# Design review: a nanobody against a Bacillota substrate-binding protein

The target is a branched-chain amino acid ABC transporter substrate-binding protein from Bacillota, possibly a single domain of it.

Target sequence: MSIIETNKIDAMGISKDEEGLILMLADHLDWKNEPEHLTLLQDKINAYLGFIESNQHSDTYPNIVFEYYVIDVRFKYKATENCLKFFEAINTQLREFNIQVVKSED

Starting nanobody (VHH) sequence: EVQLVESGGGLVQPGRSLTLSCAASGFTFSNSAMGWYRQAPGKQRELVAAIFSGRTKYADSVKGRFTISRDNAKNSIYLQMNSLRPEDTALYYCAALVLSELRRYWGQGTQVTVSS

Modelled complex:
């Protein structure tokens, strides 16, 4: 159920400050085919943005209005320089909407 | 083909109101984040107002005076501009972030001039 299945949210939870929705994305792919990997990641992020736009999280959290959204990509294999540039480009476009994409490698 | 067509600009006196409209086509409108931007001569383009999933965000300089709204049935966004000031003089652009592409598209802009 990870980056390969682009039409599903892997997991979600409420942020520690209780104001944000954290959407978790598990990325289990190595970087041997970086262009294909980034394409799959973009498709999955787009699906997550669609989930946010359609307010589907209200099925789980019906009485909560979130101030911000975080898409937390959890990498098994350390993100490449090009992946980091890709995240920077995405975040530049999303800043006005209080949405950000972050990485976790721990 | 993505198209964004702004209308409603013009010359107005300070303190008056104006409504801008942006008609969109060529993408699934409900799957987009929309905004109004402006660029005054010699300045960088700046965000005026944005709308996504029913949430709005405004530049500090326009809070309380400008209101963005969205009508998905008409594939349109609007900017109600009240209490206009000479500093609001700019070329106003409609922009769409098409979520399925993560790509931003721009209209050609509509001129708003606030002068006595």
């Amino acid at each position: 159920m990870s980056i390969i299945e682009t039409n599903k949210i892997d997991a979600m939870g409420i942020s520690k400050d209780e104001e944000g929705l954290i959407l978790m994305l598990a990325d289990h792919l190595d970087w041997k085919n970086e262009p294909e990997h980034l394409t799959l990641l973009q498709d999955k992020i787009n699906a997550y943005l669609g989930f946010i736009e359609s307010n589907q999280h209200s099925d789980t959290y019906p009485n909560i209005v979130f101030e911000y959204y975080v898409i937390d990509v959890r990498f098994k294999y350390k993100a490449t320089e090009n992946c980091l540039k890709f995240f920077e480009a995405i975040n530049t476009q999303l800043r006005e909407f209080n949405i950000q994409v972050v990485k976790s490698e721990d | 083909e993505v198209q964004l067509v702004e209308s409603g600009g013009g010359l107005v006196q300070p303190g008056r109101s104006l409504t801008l409209s942006c008609a969109a086509s060529g993408f699934t409108f409900s799957n987009s984040a929309m905004g109004w931007y402006r660029q005054a001569p010699g300045k960088q383009r700046e965000l005026v107002a944005a709308i996504f999933s029913g949430r709005t965000k405004y530049a500090d300089s326009v809070k309380g005076r400008f209101t963005i709204s969205r009508d998905n049935a008409k594939n349109s966004i609007y900017l109600q501009m009240n209490s206009l000031r000479p500093e609001d003089t700019a070329l106003y652009y409609c922009a769409a972030l098409v979520l399925s592409e993560l790509r931003r598209y721009w209209g050609q802009g509509t001129q708003v001039t606030v002068s006595s």

The site spans two helical stretches of the target, one bearing N46, L49, I52 and E53, the other I90, Q93, L94 and R95. Neighbouring loops and strands add hydrophobic Y69, F97 and I99 and acidic E67 and E96.

All structures and binding effects here are computed, not measured. Numbering is sequential along each chain and follows no antibody scheme. Substitutions are always in the binder, and each variant is compared with the reference, the best design so far. The first reference is the starting nanobody, which has no reliable modelled placement on the target.

## 1. R55K

R55K on the target: probable improvement. The binder now has a defined placement, in which K55 in CDR2 hydrogen-bonds to the backbone of target F66 and lies against target E67 and Y69. The charge is unchanged, so lysine's slimmer tip may simply fit better. R55K is carried forward.

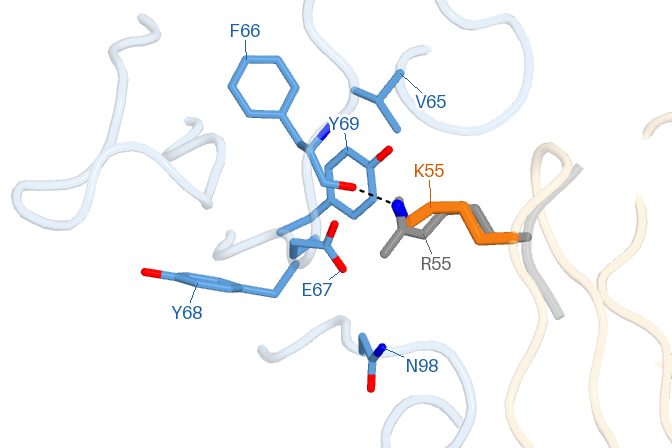
R55K, with the old side chain in gray, the new one in orange and target residues including F66, E67 and Y69 in blue. Only one of the repeated predictions is pictured each time, with dashes for its possible hydrogen bonds; the text follows the consensus of the predictions, so the two can differ.

## 2. S100I

Predicted binding, given S100I, drops sharply. In the reference, S100 in CDR3 bonds through its backbone to target N46, whereas the variant cannot be placed reliably. A bulky, branched side chain may keep the backbone from approaching.

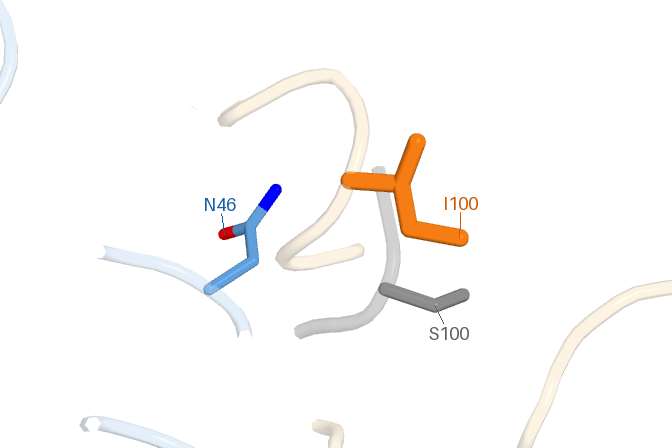
S100I beside target N46.

## 3. F52S

F52S binding outlook: predicted to be strongly negative. F52 in CDR2 rests against target I52, E53, F97 and I99. Serine probably cannot cover this largely hydrophobic patch, and no dependable complex emerges.

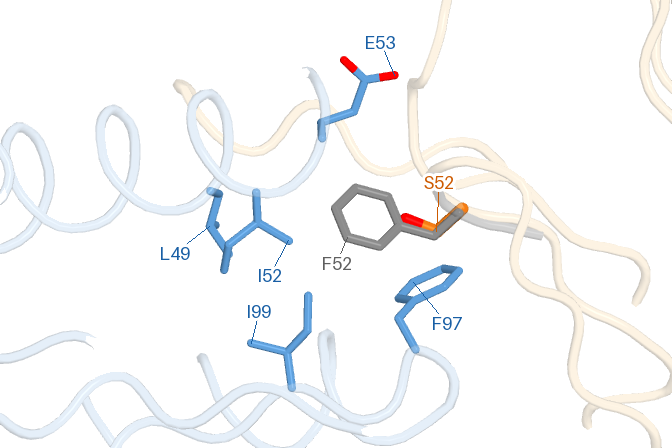
F52S laid onto the earlier design's pose, with target I52, E53, F97 and I99.

## 4. F52W/V98I/R103L

F52W/V98I/R103L — computed call: far better. W52 keeps target I52, F97 and I99 and trades E53 for Y69. In CDR3, I98 grazes target E53 where valine has no stable contact, and L103 gives up arginine's marginal touch on target Q93.

The surrounding interface shifts. The backbones of binder L99 and S100 now bond to target E53, and L99 meets target I99. Binder S53 and S100 lose their bonds to target I52 and N46 respectively, and K55 leaves target Y69. A reseated CDR3 may explain the gain, but no single substitution can be credited. All three are carried forward.

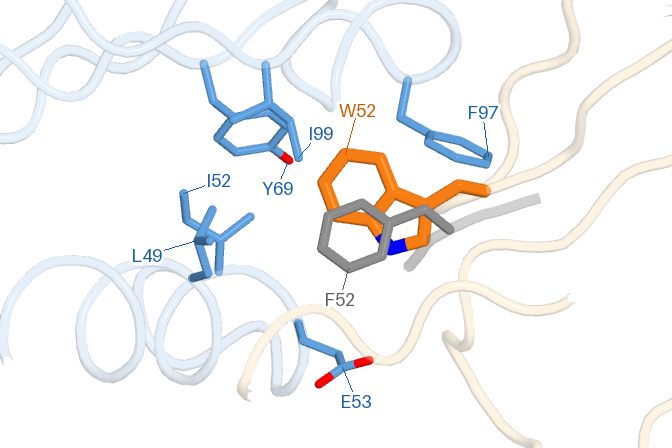
F52W among target I52, E53, Y69, F97 and I99.

## 5. N31R/S100H/R104N

N31R/S100H/R104N on the target: severe predicted impairment. In the reference, N31 in CDR1 brushes target E53 and the S100 backbone bonds to it. R104 in CDR3 bonds to the backbone of target Q93 and forms a salt bridge with target E96, which neutral asparagine cannot do. The variant has no settled placement, and any of the three could be responsible.

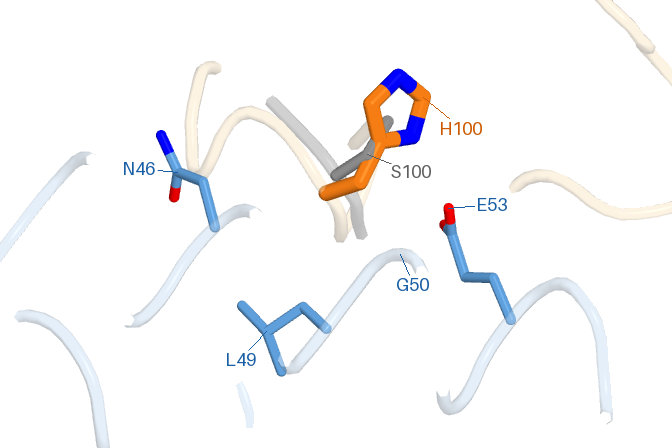
S100H near target N46, L49, G50 and E53.

## 6. N31H

With N31H, modelled binding drops steeply. The complex becomes uncertain, although N31 only skims target E53. So light a contact does not explain the loss.

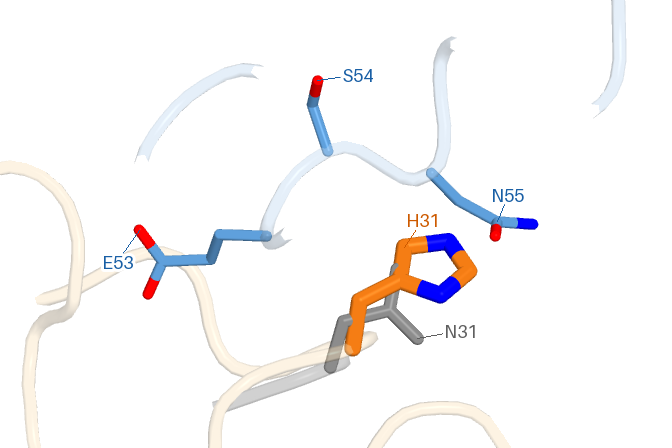
N31H beside target E53, S54 and N55.

## 7. N31K/A50E/W52F

N31K/A50E/W52F binding outlook: expected to be strongly negative. The substitutions alter the light contact of N31, the hydrophobic seat of W52, and A50, which sits against target E96 and F97. No reliable placement remains. Glutamate beside target E96 could bring repulsion and crowding, but its effect is not isolated.

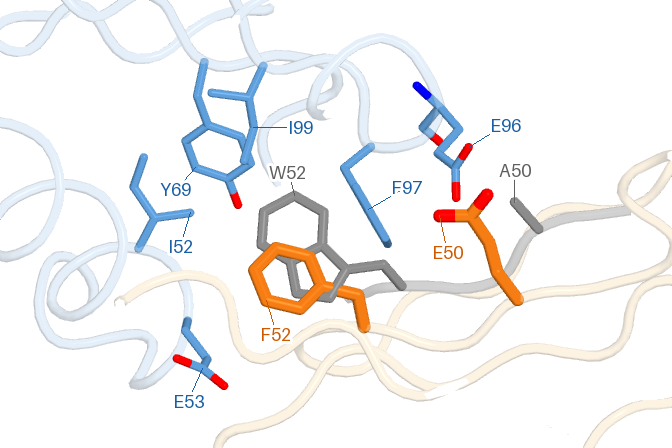
W52F and A50E with target I52, Y69, E96, F97 and I99.

## 8. W52F

W52F — computed call: far better. Phenylalanine touches the same target residues as tryptophan, I52, Y69, F97 and I99, and binder S53 gains a hydrogen bond to target Y69. The smaller ring may let CDR2 settle closer.

This reversion is carried forward. It points to V98I/R103L as the source of the gain in variant 4, and to N31K, A50E or both as the problem in variant 7.

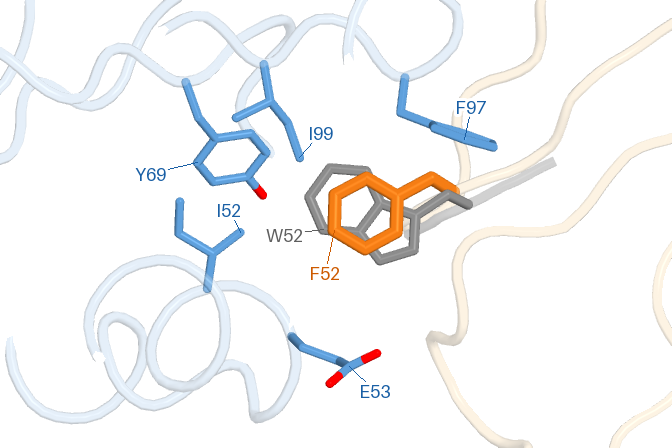
W52F among target I52, Y69, F97 and I99.

## 9. R104Y

R104Y on the target: probable impairment. Tyrosine keeps the bond to the backbone of target Q93 and leans on target Q93 and F97, while binder L102 gains a backbone bond to Q93. However, target E96 loses its salt bridge, its hydrogen bond with framework Y37 and its contact with binder A50. The new packing apparently does not repay those losses.

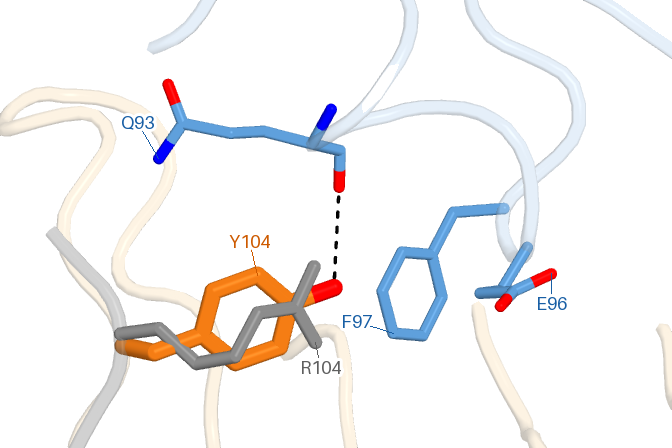
R104Y beside target Q93, E96 and F97.

## 10. L102G

Predicted binding, given L102G, falls a long way. L102 in CDR3 covers target I90, Q93 and L94, whereas glycine only grazes target N46 and Q93. Binder F52 gains contact with target E53, but N31 and S100 lose their bonds to it. Removing a hydrophobic anchor and adding flexibility probably loosens the loop.

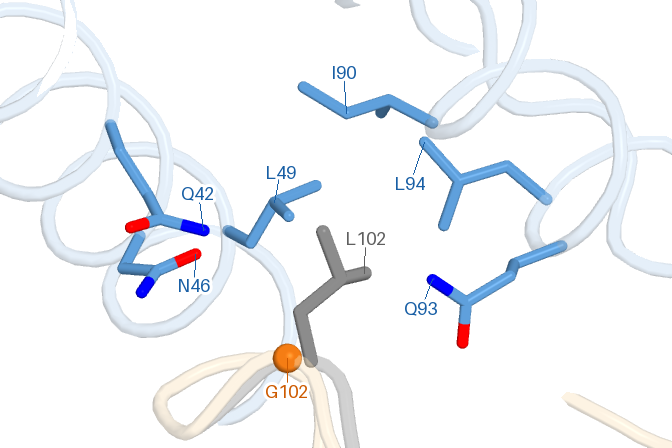
L102G with target N46, I90, Q93 and L94.

## 11. S53G

S53G binding outlook: predicted neutral. The hydrogen bond to target Y69 gives way to a faint contact with target V65, and binder F52 picks up target E53. That bond seems dispensable or compensated. The reference keeps S53.

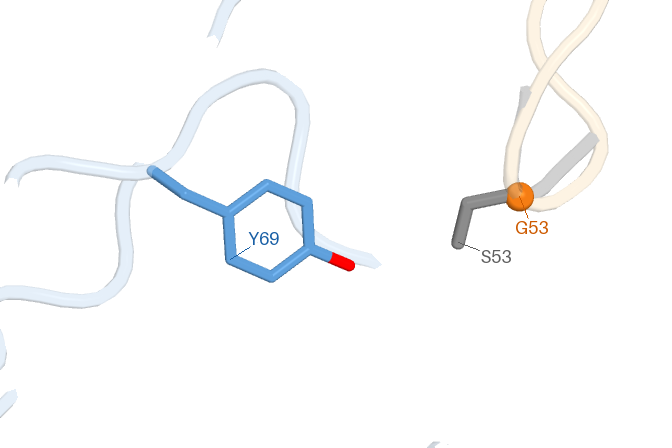
S53G beside target Y69.

## 12. N31Y

N31Y — computed call: worse. In this reference, N31 hydrogen-bonds to the backbone of target E53. Tyrosine lies against target N55 instead, apparently a poor exchange for that polar link.

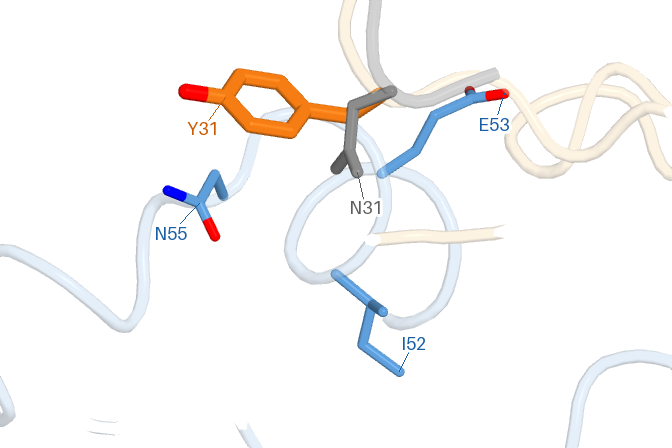
N31Y near target I52, E53 and N55.

## 13. K55H/K57N/L102Y

K55H/K57N/L102Y on the target: large predicted impairment. H55 stays against target E67 and bonds to target N98, but lacks lysine's salt bridge to E67. N57 in CDR2 exchanges a bond to the target R95 backbone for bonds to target N98 and the E96 backbone. Y102 keeps target I90 but leaves Q93 and L94 for N46 and L49.

Binder N31 and S53 also lose their hydrogen bonds, and L99 parts from target L49. The new polar contacts seem insufficient, though the cost cannot be divided among the substitutions.

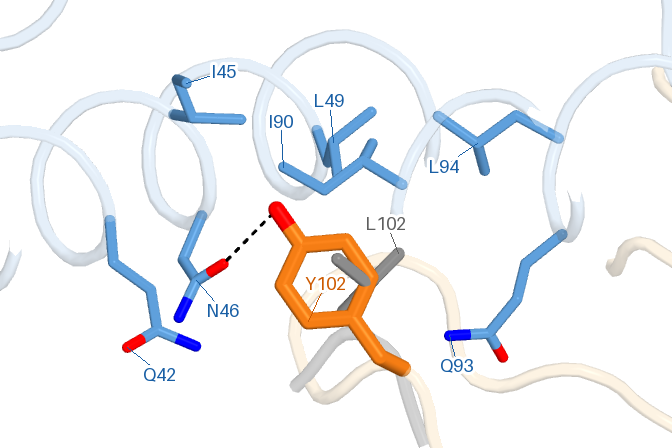
L102Y among target N46, L49, I90, Q93 and L94.

## 14. F52S

With F52S in the current reference, expected binding drops sharply. The ring contacts with target I52, Y69, F97 and I99 go, and the binder has no clear placement. As in variant 3, this patch appears to need a substantial hydrophobic partner.

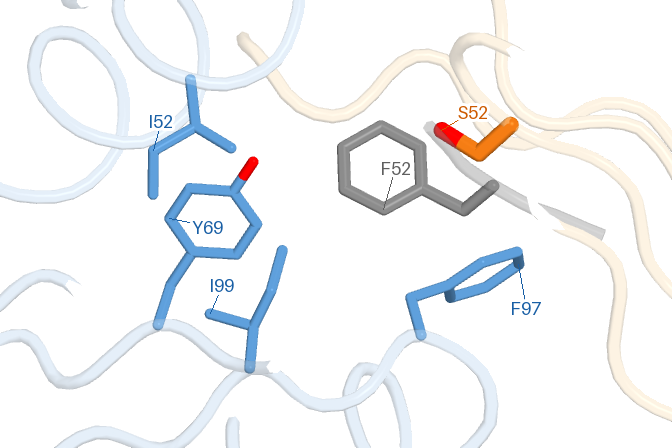
F52S facing target I52, Y69, F97 and I99.

## 15. I51F/K57F/S100T

I51F/K57F/S100T binding outlook: modelled as strongly negative. In the reference, I51 skims target F97, K57 bonds to the target R95 backbone and lies along E96, and S100 bonds to target E53. The variant yields no trustworthy complex. Threonine is branched like the isoleucine of variant 2, but either new ring could also be at fault.

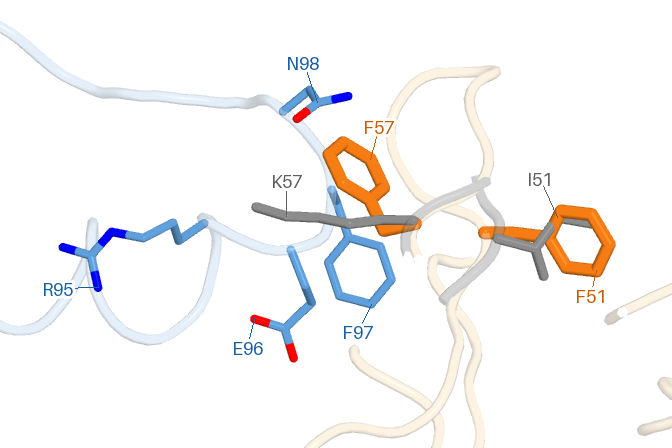
K57F and I51F laid onto the earlier design's pose, with target R95, E96, F97 and N98.

## 16. I98S/L99W/S100I

I98S/L99W/S100I — computed call: far worse. All three original residues touch target E53, with L99 and S100 bonding through their backbones, and L99 also meets target L49 and I99. The placement becomes unreliable. Tryptophan may overfill the space, though S100I alone is already damaging in an earlier reference.

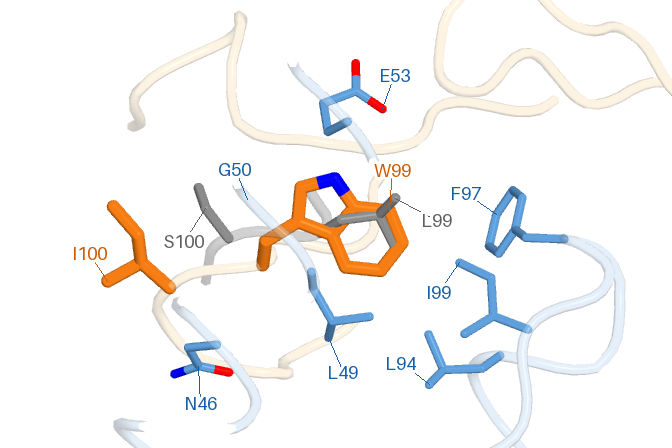
L99W and S100I with target N46, L49, E53 and I99.

## 17. K57Q

K57Q on the target: probable wash. Glutamine stays against target E96, moves the backbone bond from target R95 to E96 and adds a bond to target N98. Positive charge seems unnecessary here. The reference keeps K57.

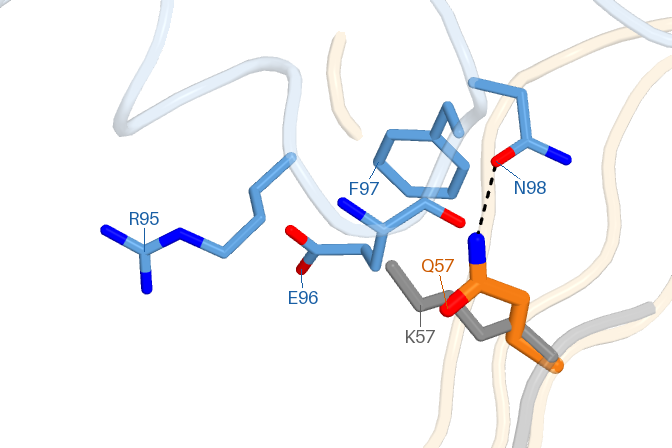
K57Q beside target R95, E96 and N98.

## 18. A33N

Computed binding, given A33N, drops heavily. A33 in CDR1 sits against target F97, and with asparagine no stable placement is found. A larger, polar side chain probably fits poorly against the ring.

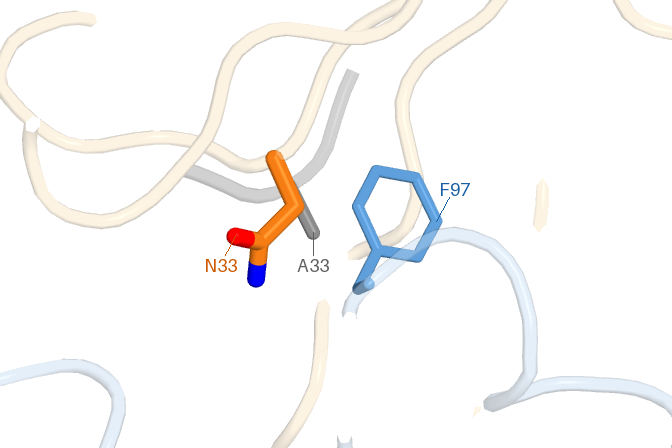
A33N beside target F97.

## 19. S32I/G54T/K55R

S32I/G54T/K55R binding outlook: predicted to be strongly negative. S32 and G54 have no lasting target contact, while K55 pairs with target E67. The variant cannot be placed reliably, like the starting design that also carries R55, although the other two substitutions could distort their loops.

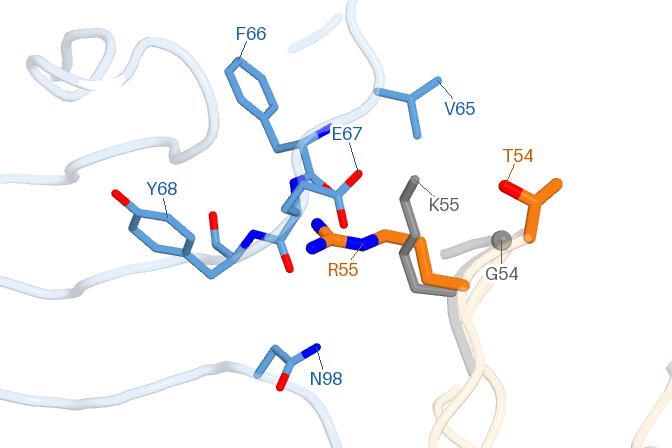
K55R and G54T laid onto the earlier design's pose, with target V65, F66, E67 and N98.

## The resulting design and what the target favors

The best design is variant 8, which carries R55K/V98I/R103L and is predicted to bind far better than the start.

Final sequence: EVQLVESGGGLVQPGRSLTLSCAASGFTFSNSAMGWYRQAPGKQRELVAAIFSGKTKYADSVKGRFTISRDNAKNSIYLQMNSLRPEDTALYYCAALILSELLRYWGQGTQVTVSS

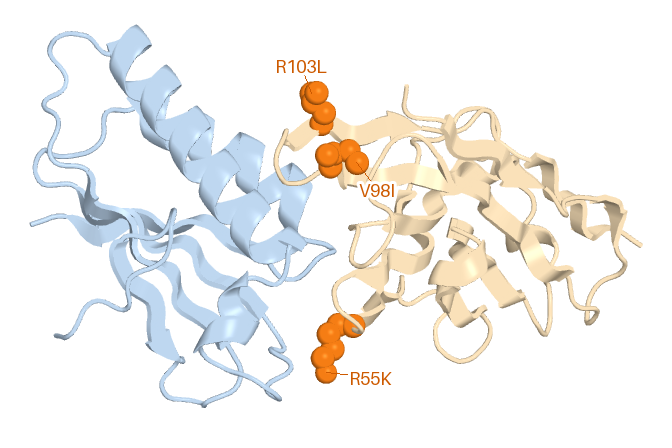
The final complex, with the target pale blue, the binder pale orange and the side chains that differ from the start as orange spheres.

The predictions favor a closely fitted hydrophobic centre around target F97, met by binder A33, A50, F52 and L97. Phenylalanine does better than tryptophan or serine at 52, and alanine better than asparagine at 33. In CDR3, they favor leucines at 99 and 102 against the target helices, and serine at 100, where the backbone bonds to target E53. I98 and L103 help as a pair despite little direct contact, perhaps by shaping the loop.

Around this centre, the favored binder matches target E67 with K55, target E96 with R104 and Y37, and the target E53 backbone with N31. Binder positions 53 and 57 tolerate glycine and glutamine respectively. The predictions argue against stripping the side chains from 52 or 102, putting a ring at 31, adding bulk at 33 or 100, or giving up the salt bridge at 104.